The binder, an antibody Fv, covered a surface of helices and connecting loops on a coil containing protein from an unclassified Caudoviricetes virus. This surface was rich in lysine and arginine, interspersed with nonpolar side chains. All structures and binding outcomes described here came from computation, and none was measured.

Target: MSLENEIKELRASIITLTEVIANMQNAATTVEVGKAEKKKKSVETVTEQESSTKSKTVVATAKTHEDLKATCLKVARAADGNKAKVKAVLADYYAVKASDVPSDKIAEVIEKVEAI

Starting design: VH: EVQLVESGGGLVQPGGSLRLSCAASGFTLRGYLIHWVRQAPGKGLEWVARIYPIISDKNYADSVKGRFTISADTSKNTAYLQMNSLRAEDTAVYYCAREFWDLTDDDSIYWGQGTLVTVSS VL: DIQMTQSPSSLSASVGDRVTITCRASQDIKDDLAWYQQKPGKAPKLLIYSASDLHSGVPSRFSGSGSGTDFTLTISSLQPEDFATYYCQQDYSTLFTFGQGTKVEIK

Predicted structure:
């Protein structure tokens, strides 16, 4: 049994954990009912306190490499030629795969991939 | 060790139905693109369908669209191919495969050993 | 659907020969092309992805080239274990398609 096989098993465990985290994010989103997307317009009539409560939901959706991977997979297979467009976006960040993208660029790259 | 094991093949009459299973072990199926590819005896490979279980995104070859349904049960780590209105030309070995992706960290492809479906009167 | 046409459909060769197989797409698929090897009774094995990138563990005698519509798989010095059927496959489209295959036989 080689080290490579042990690394693959670890990756499988990480994928399971990623699924759990995704479920937690979905639950948090569901519980953050409504946020009340109503905030800003009345502008911040409820700003103070609601902002604090709602910001938790936004923070709970912080983007990870697994989020980038999932976005790349979805967009690449959404239409003919999209794989090539996703490759081009990654290449602008000197990346061949999602894991090559620096952590501080993940959210930016996700937005660009979703705009395809 | 990563494995994909197909089952559910057999002999069925034209117009009949059959459900194939693809049981995954050594990885969590939910996070991967899973395909069915078939090969008629003595013939080449034909892609049939794909699912991305996380978002339930599904695609089918035109030759099976409307007759076949791909699905996954992540609690059983298993993908399925429901085949309805079977025809003689659906006779093939059916493989399931985990997609190799050069855009992700998953740079290994894994195929099952196949299950035979024979559609004959 | 994007049609993939391989040539030749079969060939006979000897150990040590240089073997070339071509694949033509019915439209521009950029470099979204893979090559697979299949031996009788076995599942296909990925050799080349993105037209020219060698998959992990594949011997360097295999190489791929081309882009757009015309692609080539080359085996620089054929070995006994290379007698198999080879398929190209495009994943440019959401509807994947394979070439019809090229059987490489011992002479």
């Amino acid at each position: 049994m080689s080290l490579e096989n042990e690394i693959k098993e670890l990756r499988a465990s990480i994928i399971t954990l990623t699924e759990v985290i995704a479920n937690m994010q979905n639950a948090a989103t569901t519980v953050e009912v409504g946020k009340a997307e109503k905030k800003k317009k009345s502008v911040e009539t409820v700003t103070e306190q609601e902002s604090s409560t709602k910001s938790k939901t936004v923070v709970a959706t912080a983007k990870t490499h697994e989020d980038l991977k999932a976005t790349c997979l979805k967009v690449a297979r959404a239409a003919d030629g999209n794989k090539a467009k996703v490759k081009a976006v990654l290449a602008d960040y000197y990346a061949v795969k999602a894991s090559d993208v620096p952590s501080d660029k993940i959210a930016e790259v996700i937005e660009k991939v979703e705009a395809i | 060790e990563v494995q994909l094991v197909e089952s559910g093949g057999g002999l069925v009459q034209p117009g009949g139905s059959l459900r194939l299973s693809c049981a995954a072990s050594g990885f969590t199926l939910r996070g991967y693109l899973i395909h069915w590819v078939r090969q008629a005896p003595g013939k080449g490979l034909e892609w049939v369908a794909r699912i991305y279980p996380i978002i339930s995104d599904k695609n089918y070859a035109d030759s099976v669209k409307g007759r076949f349904t791909i699905s996954a049960d992540t609690s059983k780590n298993t993908a399925y191919l429901q085949m309805n209105s079977l025809r003689a030309e659906d006779t093939a070995v059916y493989y399931c495969a985990r997609e190799f992706w050069d855009l992700t960290d998953d740079d290994s492809i894994y195929w099952g050993q196949g299950t035979l479906v024979t559609v004959s009167s | 659907d994007i049609q993939m046409t391989q040539s030749p459909s079969s060939l006979s060769a000897s150990v040590g020969d240089r073997v070339t197989i071509t694949c033509r797409a019915s439209q521009d698929i950029k470099d979204d092309l893979a090559w697979y090897q299949q031996k009788p009774g076995k599942a296909p094995k990925l050799l080349i992805y993105s037209a020219s990138d060698l998959h992990s563990g594949v011997p360097s005698r295999f190489s791929g080239s081309g882009s757009g519509t015309d692609f080539t798989l080359t085996i620089s010095s054929l070995q006994p274990e290379d007698f198999a059927t080879y398929y190209c496959q495009q994943d440019y489209s959401t509807l994947f398609t394979f070439g019809q295959g090229t059987k490489v036989e011992i002479k």

Residues are numbered sequentially along each chain, rather than by an antibody convention. Binder residues carry the label VH or VL, and unlabelled residues belong to the target. Each candidate was compared with the parent, the best design up to that point.

## Candidate 1

VL Asp91Tyr replaced a CDR-L3 aspartate that formed salt bridges with Arg77 and Lys83 and a backbone hydrogen bond to Arg77. The modelled interface deteriorated sharply, and no reliable pose emerged. A bulky, neutral ring probably could not stand in for a compact carboxylate between these positive charges.

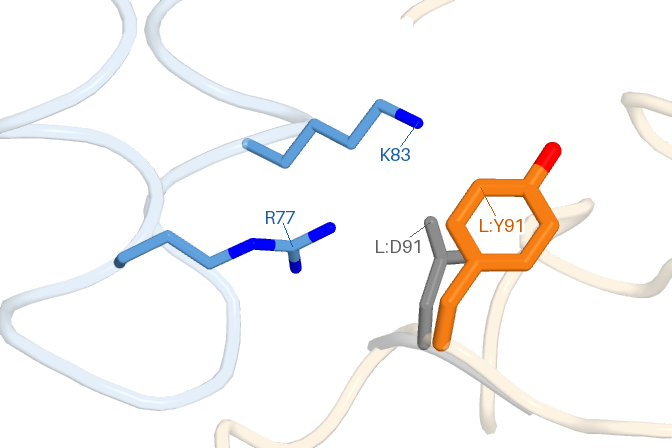
VL Asp91Tyr beside Arg77 and Lys83, with the old side chain gray, the new one orange and target residues blue. The close-ups each come from a single predicted structure, whose polar contacts are dashed; a bond that most other predictions lack is treated as absent in the text.

## Candidate 2

VH Asp102Trp removed a CDR-H3 charge paired with Lys83 and Lys87. The ranking was essentially unchanged, and the parent was kept. In a shifted pose, the tryptophan lay against both lysines, while VL Asp32 gained a salt bridge to Lys83. These contacts may have compensated for the lost charge.

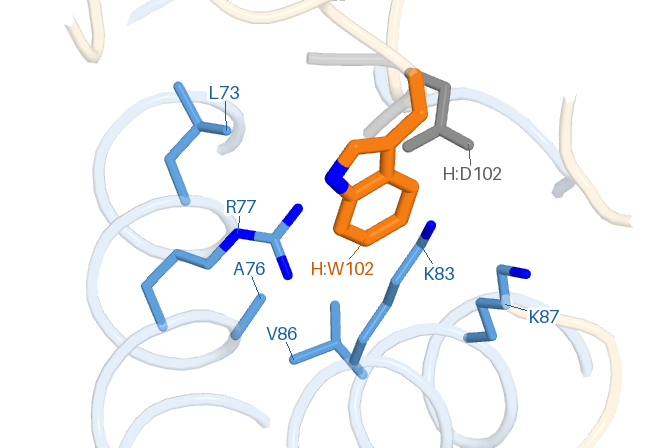
VH Asp102Trp with Lys83, Lys87 and neighbouring target residues.

## Candidate 3

VL Tyr92Pro altered a CDR-L3 residue that rested on Gly81 and shared a main-chain hydrogen bond with it. The candidate ranked far worse and could not be placed with confidence. Proline removes the aromatic ring and restricts the backbone, and either change could have disturbed this contact.

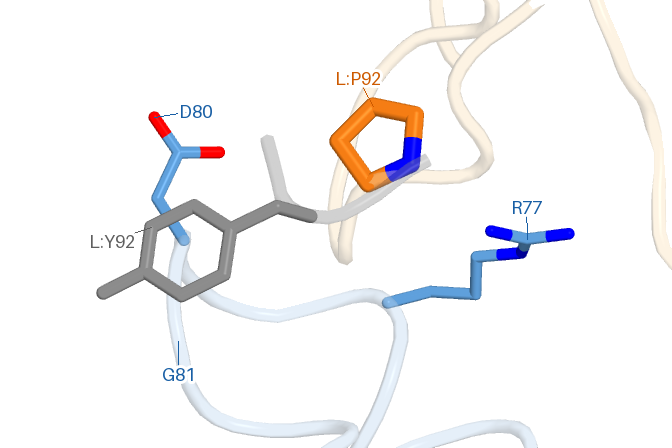
VL Tyr92Pro near Arg77, Asp80 and Gly81.

## Candidate 4

VL Tyr92Lys exchanged the same ring on Gly81 for a flexible, positive side chain. It was predicted to impair binding severely, leaving the pose uncertain. Lysine can make ordinary backbone hydrogen bonds, so the loss of the ring was a plausible cause, perhaps compounded by adding positive charge near a basic surface.

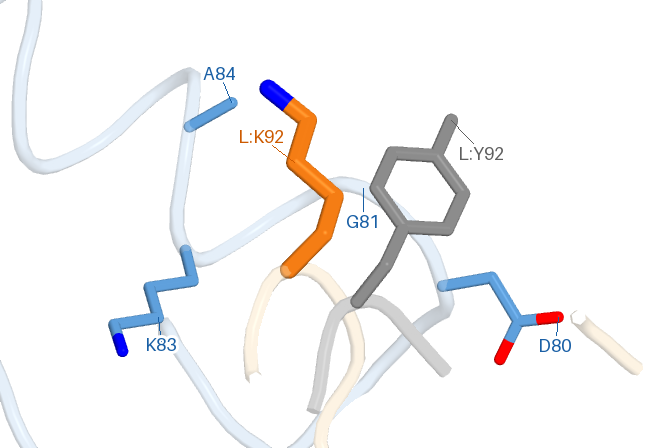
VL Tyr92Lys laid onto the parent's pose, with Asp80, Gly81, Lys83 and Ala84.

## Candidate 5

VH Phe27Ile, VH Asp102Ser and VH Asp107Glu were made together. Of the original residues, only VH Asp102 had steady target contacts, its salt bridges to Lys83 and Lys87. The candidate ranked worse.

The pose shifted, with VH Ser102 only grazing Val96 and Lys97, VH Glu107 grazing Lys97, and VH Ile27 making no lasting contact. Serine offered neither aspartate's charge nor tryptophan's packing surface, which may have mattered, although its effect was not isolated.

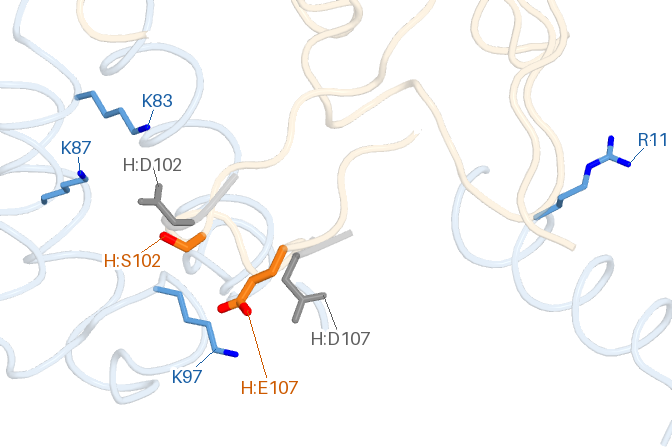
VH Asp102Ser and VH Asp107Glu with Arg11, Lys83, Lys87 and Lys97.

## Candidate 6

VL Tyr92Thr put a small polar residue in place of the tyrosine lying on Gly81. This was expected to hurt greatly, and the model found no dependable pose. Retaining a hydroxyl group was apparently insufficient without the ring.

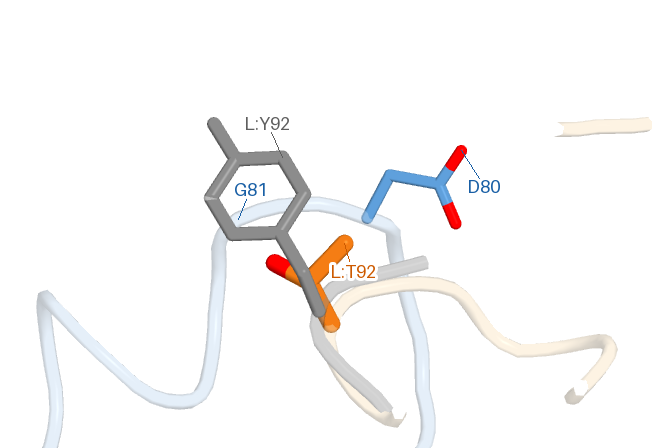
VL Tyr92Thr beside Asp80 and Gly81.

## Candidate 7

VL Ser93Asn changed the CDR-L3 serine that hydrogen-bonded to Asp80. The candidate ranked far below the parent, with no convincing placement on the target. Asparagine can also donate hydrogen bonds, but its greater size and different geometry may have fitted poorly against this target loop.

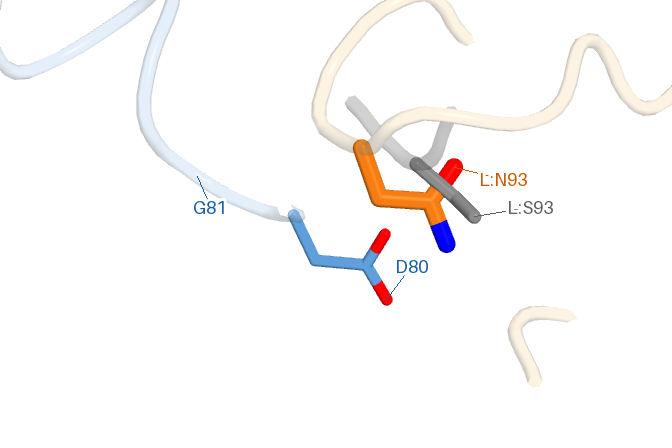
VL Ser93Asn laid onto the parent's pose, with Asp80 and Gly81.

## Candidate 8

VL Tyr92Val introduced a branched, nonpolar side chain at the Gly81 contact. The modelled interface deteriorated drastically, and the pose was unresolved. Taken together, the proline, lysine, threonine and valine results suggested that the tyrosine ring was important, either for covering the glycine or for holding CDR-L3 in shape.

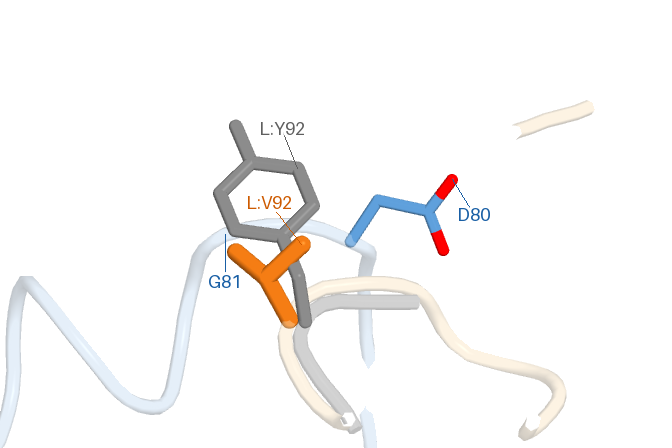
VL Tyr92Val laid onto the parent's pose, with Asp80 and Gly81.

## Candidate 9

VH Glu99Leu, VH Asp105Pro and VH Asp107Tyr removed acidic groups from CDR-H3. VH Glu99 had formed a salt bridge with Arg77, VH Asp105 had hydrogen-bonded to Ser99, and VH Asp107 had no steady contact. The combination was predicted to impair binding.

In the shifted pose, VH Pro105 met Lys69 and VH Tyr107 met Lys97, but VH Leu99 did not engage the target. VL Asp91 also lost its salt bridge to Arg77, and VL Tyr92 its hydrogen bond to Gly81. Weaker charge pairing around Arg77 was a likely contributor, though no single substitution could be blamed.

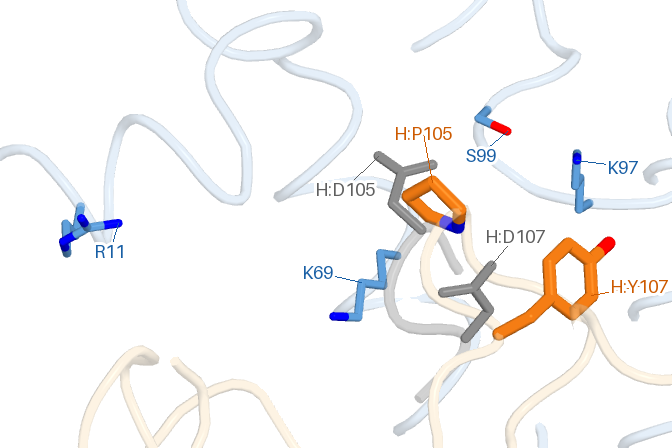
VH Asp105Pro and VH Asp107Tyr with Arg11, Lys69, Lys97 and Ser99.

## Candidate 10

VH Gly26Leu added a side chain at a CDR-H1 position with no steady target contact. The modelled interface improved, and this candidate became the parent.

The leucine reached Thr16, outside the main site. As the pose shifted, VH Gly31 gained a backbone hydrogen bond to Lys69, VH Trp101 reached Lys87, and VH Leu103 traded Lys87 for Cys72. The benefit could have come from the new peripheral contact or from this rearrangement.

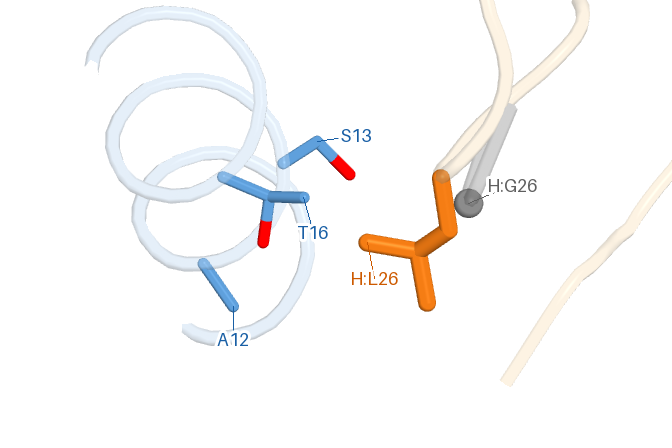
VH Gly26Leu near Ala12, Ser13 and Thr16, with the old binder laid onto the new pose.

## Candidate 11

VH Thr104Ile made a CDR-H3 residue that lay against Lys69 larger and nonpolar. The substitution was expected to hurt and was not retained. Isoleucine touched both Lys69 and Leu73, but the pose moved, undoing the recent gains of VH Gly31, Trp101 and Leu103 while restoring some earlier contacts. The extra bulk or the missing hydroxyl may have repositioned the loop.

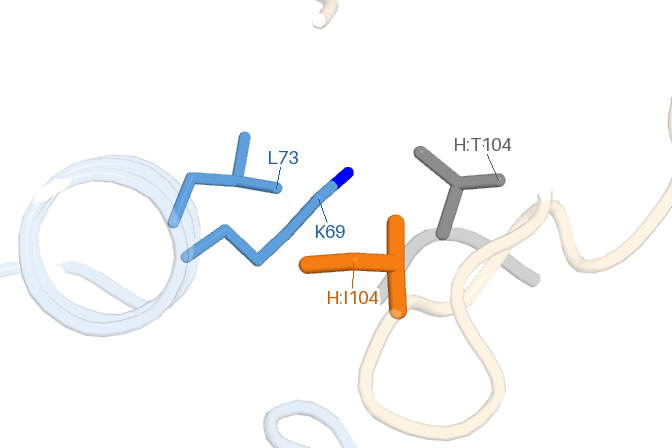
VH Thr104Ile with Lys69 and Leu73, the old binder laid onto the new pose.

## Candidate 12

The reversion VH Leu26Gly was combined with VH Trp101Phe and VL Thr94Ile. VH Leu26 had touched Thr16, and VH Trp101 had lain against Leu73, Ala76, Lys83 and Lys87. VL Thr94 had contacted Arg77 and Ala79, with a backbone hydrogen bond to Asp80. The candidate ranked better, and all three substitutions were carried forward.

The Thr16 contact disappeared, so it was evidently dispensable. In a shifted pose, VH Phe101 exchanged Lys87 for Arg77, while VL Ile94 kept the threonine's contacts. The smaller ring may have fitted the helix better, and isoleucine may have suited Ala79 and the hydrocarbon stem of Arg77, but their contributions could not be separated.

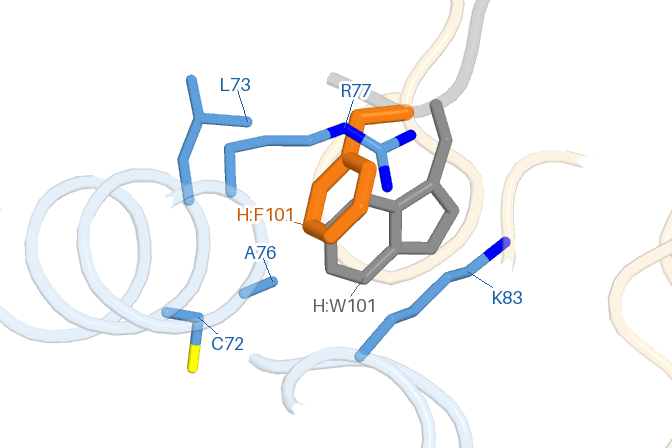
VH Trp101Phe with Leu73, Ala76, Arg77 and Lys83, the old binder laid onto the new pose.

## Candidate 13

VH Phe101Tyr, VH Thr104Ala and VH Ser108Thr were introduced together. The phenylalanine had contacted Leu73, Ala76, Arg77 and Lys83, the threonine had touched Lys69, and the serine had just brushed Val33 and Gly34. A large loss of binding was predicted.

The pose moved, VH Tyr101 lost Arg77, VH Ala104 only skimmed Val96, and VH Thr108 had no steady contact. The main-chain hydrogen bond from VH Leu103 to Ala98 also disappeared. An added hydroxyl at VH 101 or reduced packing at VH 104 could have unseated CDR-H3.

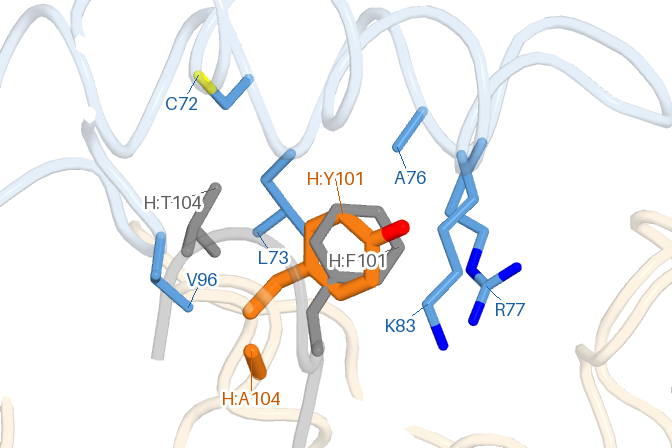
VH Phe101Tyr and VH Thr104Ala with Leu73, Arg77, Lys83 and Val96, the old binder laid onto the new pose.

## Candidate 14

VL Ile94Trp enlarged the residue that sat against Arg77 and Ala79 and bonded through its backbone to Asp80. The candidate ranked much worse and yielded no trustworthy pose. Since threonine and isoleucine had both been accommodated, the indole was probably too large.

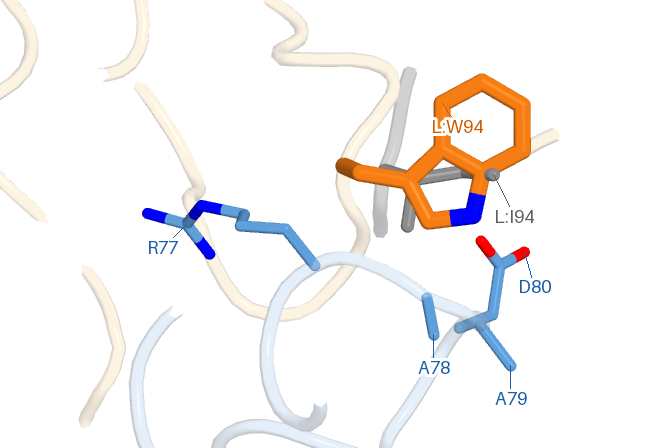
VL Ile94Trp laid onto the parent's pose, with Arg77, Ala78, Ala79 and Asp80.

## Candidate 15

VH Leu103Phe changed a CDR-H3 residue that contacted Lys83, Val86 and Lys87 and shared a main-chain hydrogen bond with Ala98. It was predicted to improve binding greatly, and this candidate became the parent.

The phenylalanine kept the Ala98 bond and nestled among Cys72, Leu73, Ala76, Val86, Lys87 and Leu90. It probably filled this largely nonpolar pocket between helices more completely than leucine had. With the accompanying shift in pose, VH Tyr32 gained a hydrogen bond to Lys69, VH Tyr52 gained one to the Ala70 backbone, and VH Asp102 switched from Lys83 to Lys87.

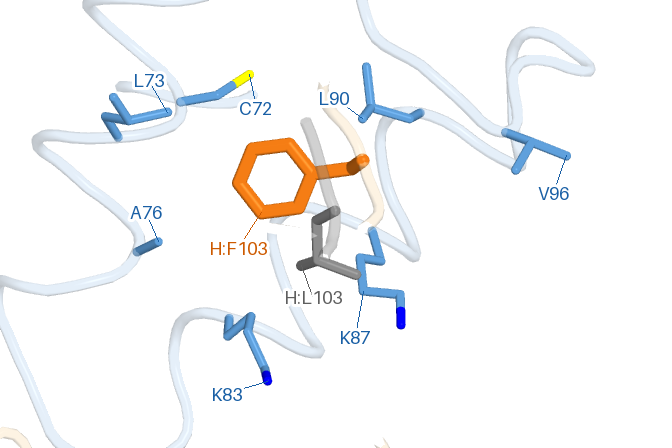
VH Leu103Phe with Cys72, Leu73, Ala76, Lys87 and Leu90, the old binder laid onto the new pose.

## Candidate 16

VH Tyr32Gln, VH Phe101Leu and VH Phe103Tyr altered, respectively, the hydrogen bond donor or acceptor at Lys69, the ring against Leu73, Arg77 and Lys83, and the ring in the pocket. The modelled interface deteriorated substantially.

The binder adopted a different pose, in which VH Gln32 scarcely reached Lys69 and VH Leu101 lost Arg77. VH Tyr103 kept the Ala98 bond but lost Leu73 and Ala76. A hydroxyl may have been unwelcome in the pocket, although the other substitutions could also have caused the decline.

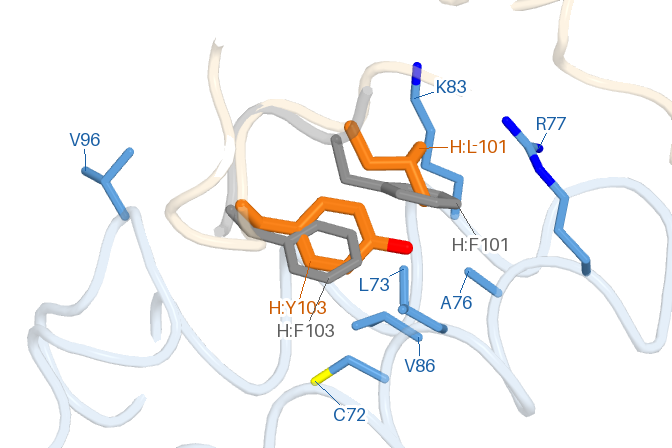
VH Phe103Tyr and VH Phe101Leu with Cys72, Leu73, Ala76, Arg77 and Val86, the old binder laid onto the new pose.

## The final design and the target's preferences

Candidate 15 was the best overall, ranking far better than the starting design with a confidently predicted interface. It differed from the start by VH Trp101Phe, VH Leu103Phe and VL Thr94Ile.

Final design: VH: EVQLVESGGGLVQPGGSLRLSCAASGFTLRGYLIHWVRQAPGKGLEWVARIYPIISDKNYADSVKGRFTISADTSKNTAYLQMNSLRAEDTAVYYCAREFFDFTDDDSIYWGQGTLVTVSS VL: DIQMTQSPSSLSASVGDRVTITCRASQDIKDDLAWYQQKPGKAPKLLIYSASDLHSGVPSRFSGSGSGTDFTLTISSLQPEDFATYYCQQDYSILFTFGQGTKVEIK

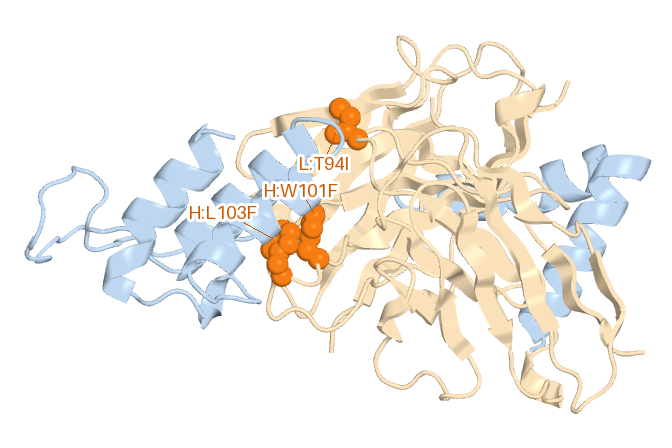
The final complex, with the target pale blue, the binder pale orange and side chains that differ from the start as orange spheres.

The predictions favored a nonpolar aromatic centre surrounded by acidic groups. Phenylalanine at VH 103, in the pocket lined by Cys72, Leu73, Ala76, Val86 and Leu90, had the clearest support. Phenylalanine at VH 101, against Leu73 and Arg77, was supported only in combination. Arg77 was paired with the carboxylates of VL Asp91 and VH Glu99, while VL Asp32, VH Asp102 and VH Asp106 met Lys83, Lys87 and Lys69, respectively. Of these, VH 102 also tolerated tryptophan.

Along the target's Ala79 to Gly81 loop, the predictions favored tyrosine at VL 92, serine at VL 93 and a modest branched residue at VL 94. They argued against adding bulk at VL 91, 93 or 94, removing the ring at VL 92, or replacing VH Thr104 with isoleucine. Less certainly, because these changes were tested only in groups, they disfavored tyrosine at VH 101 or 103 and stripping acidic residues from CDR-H3.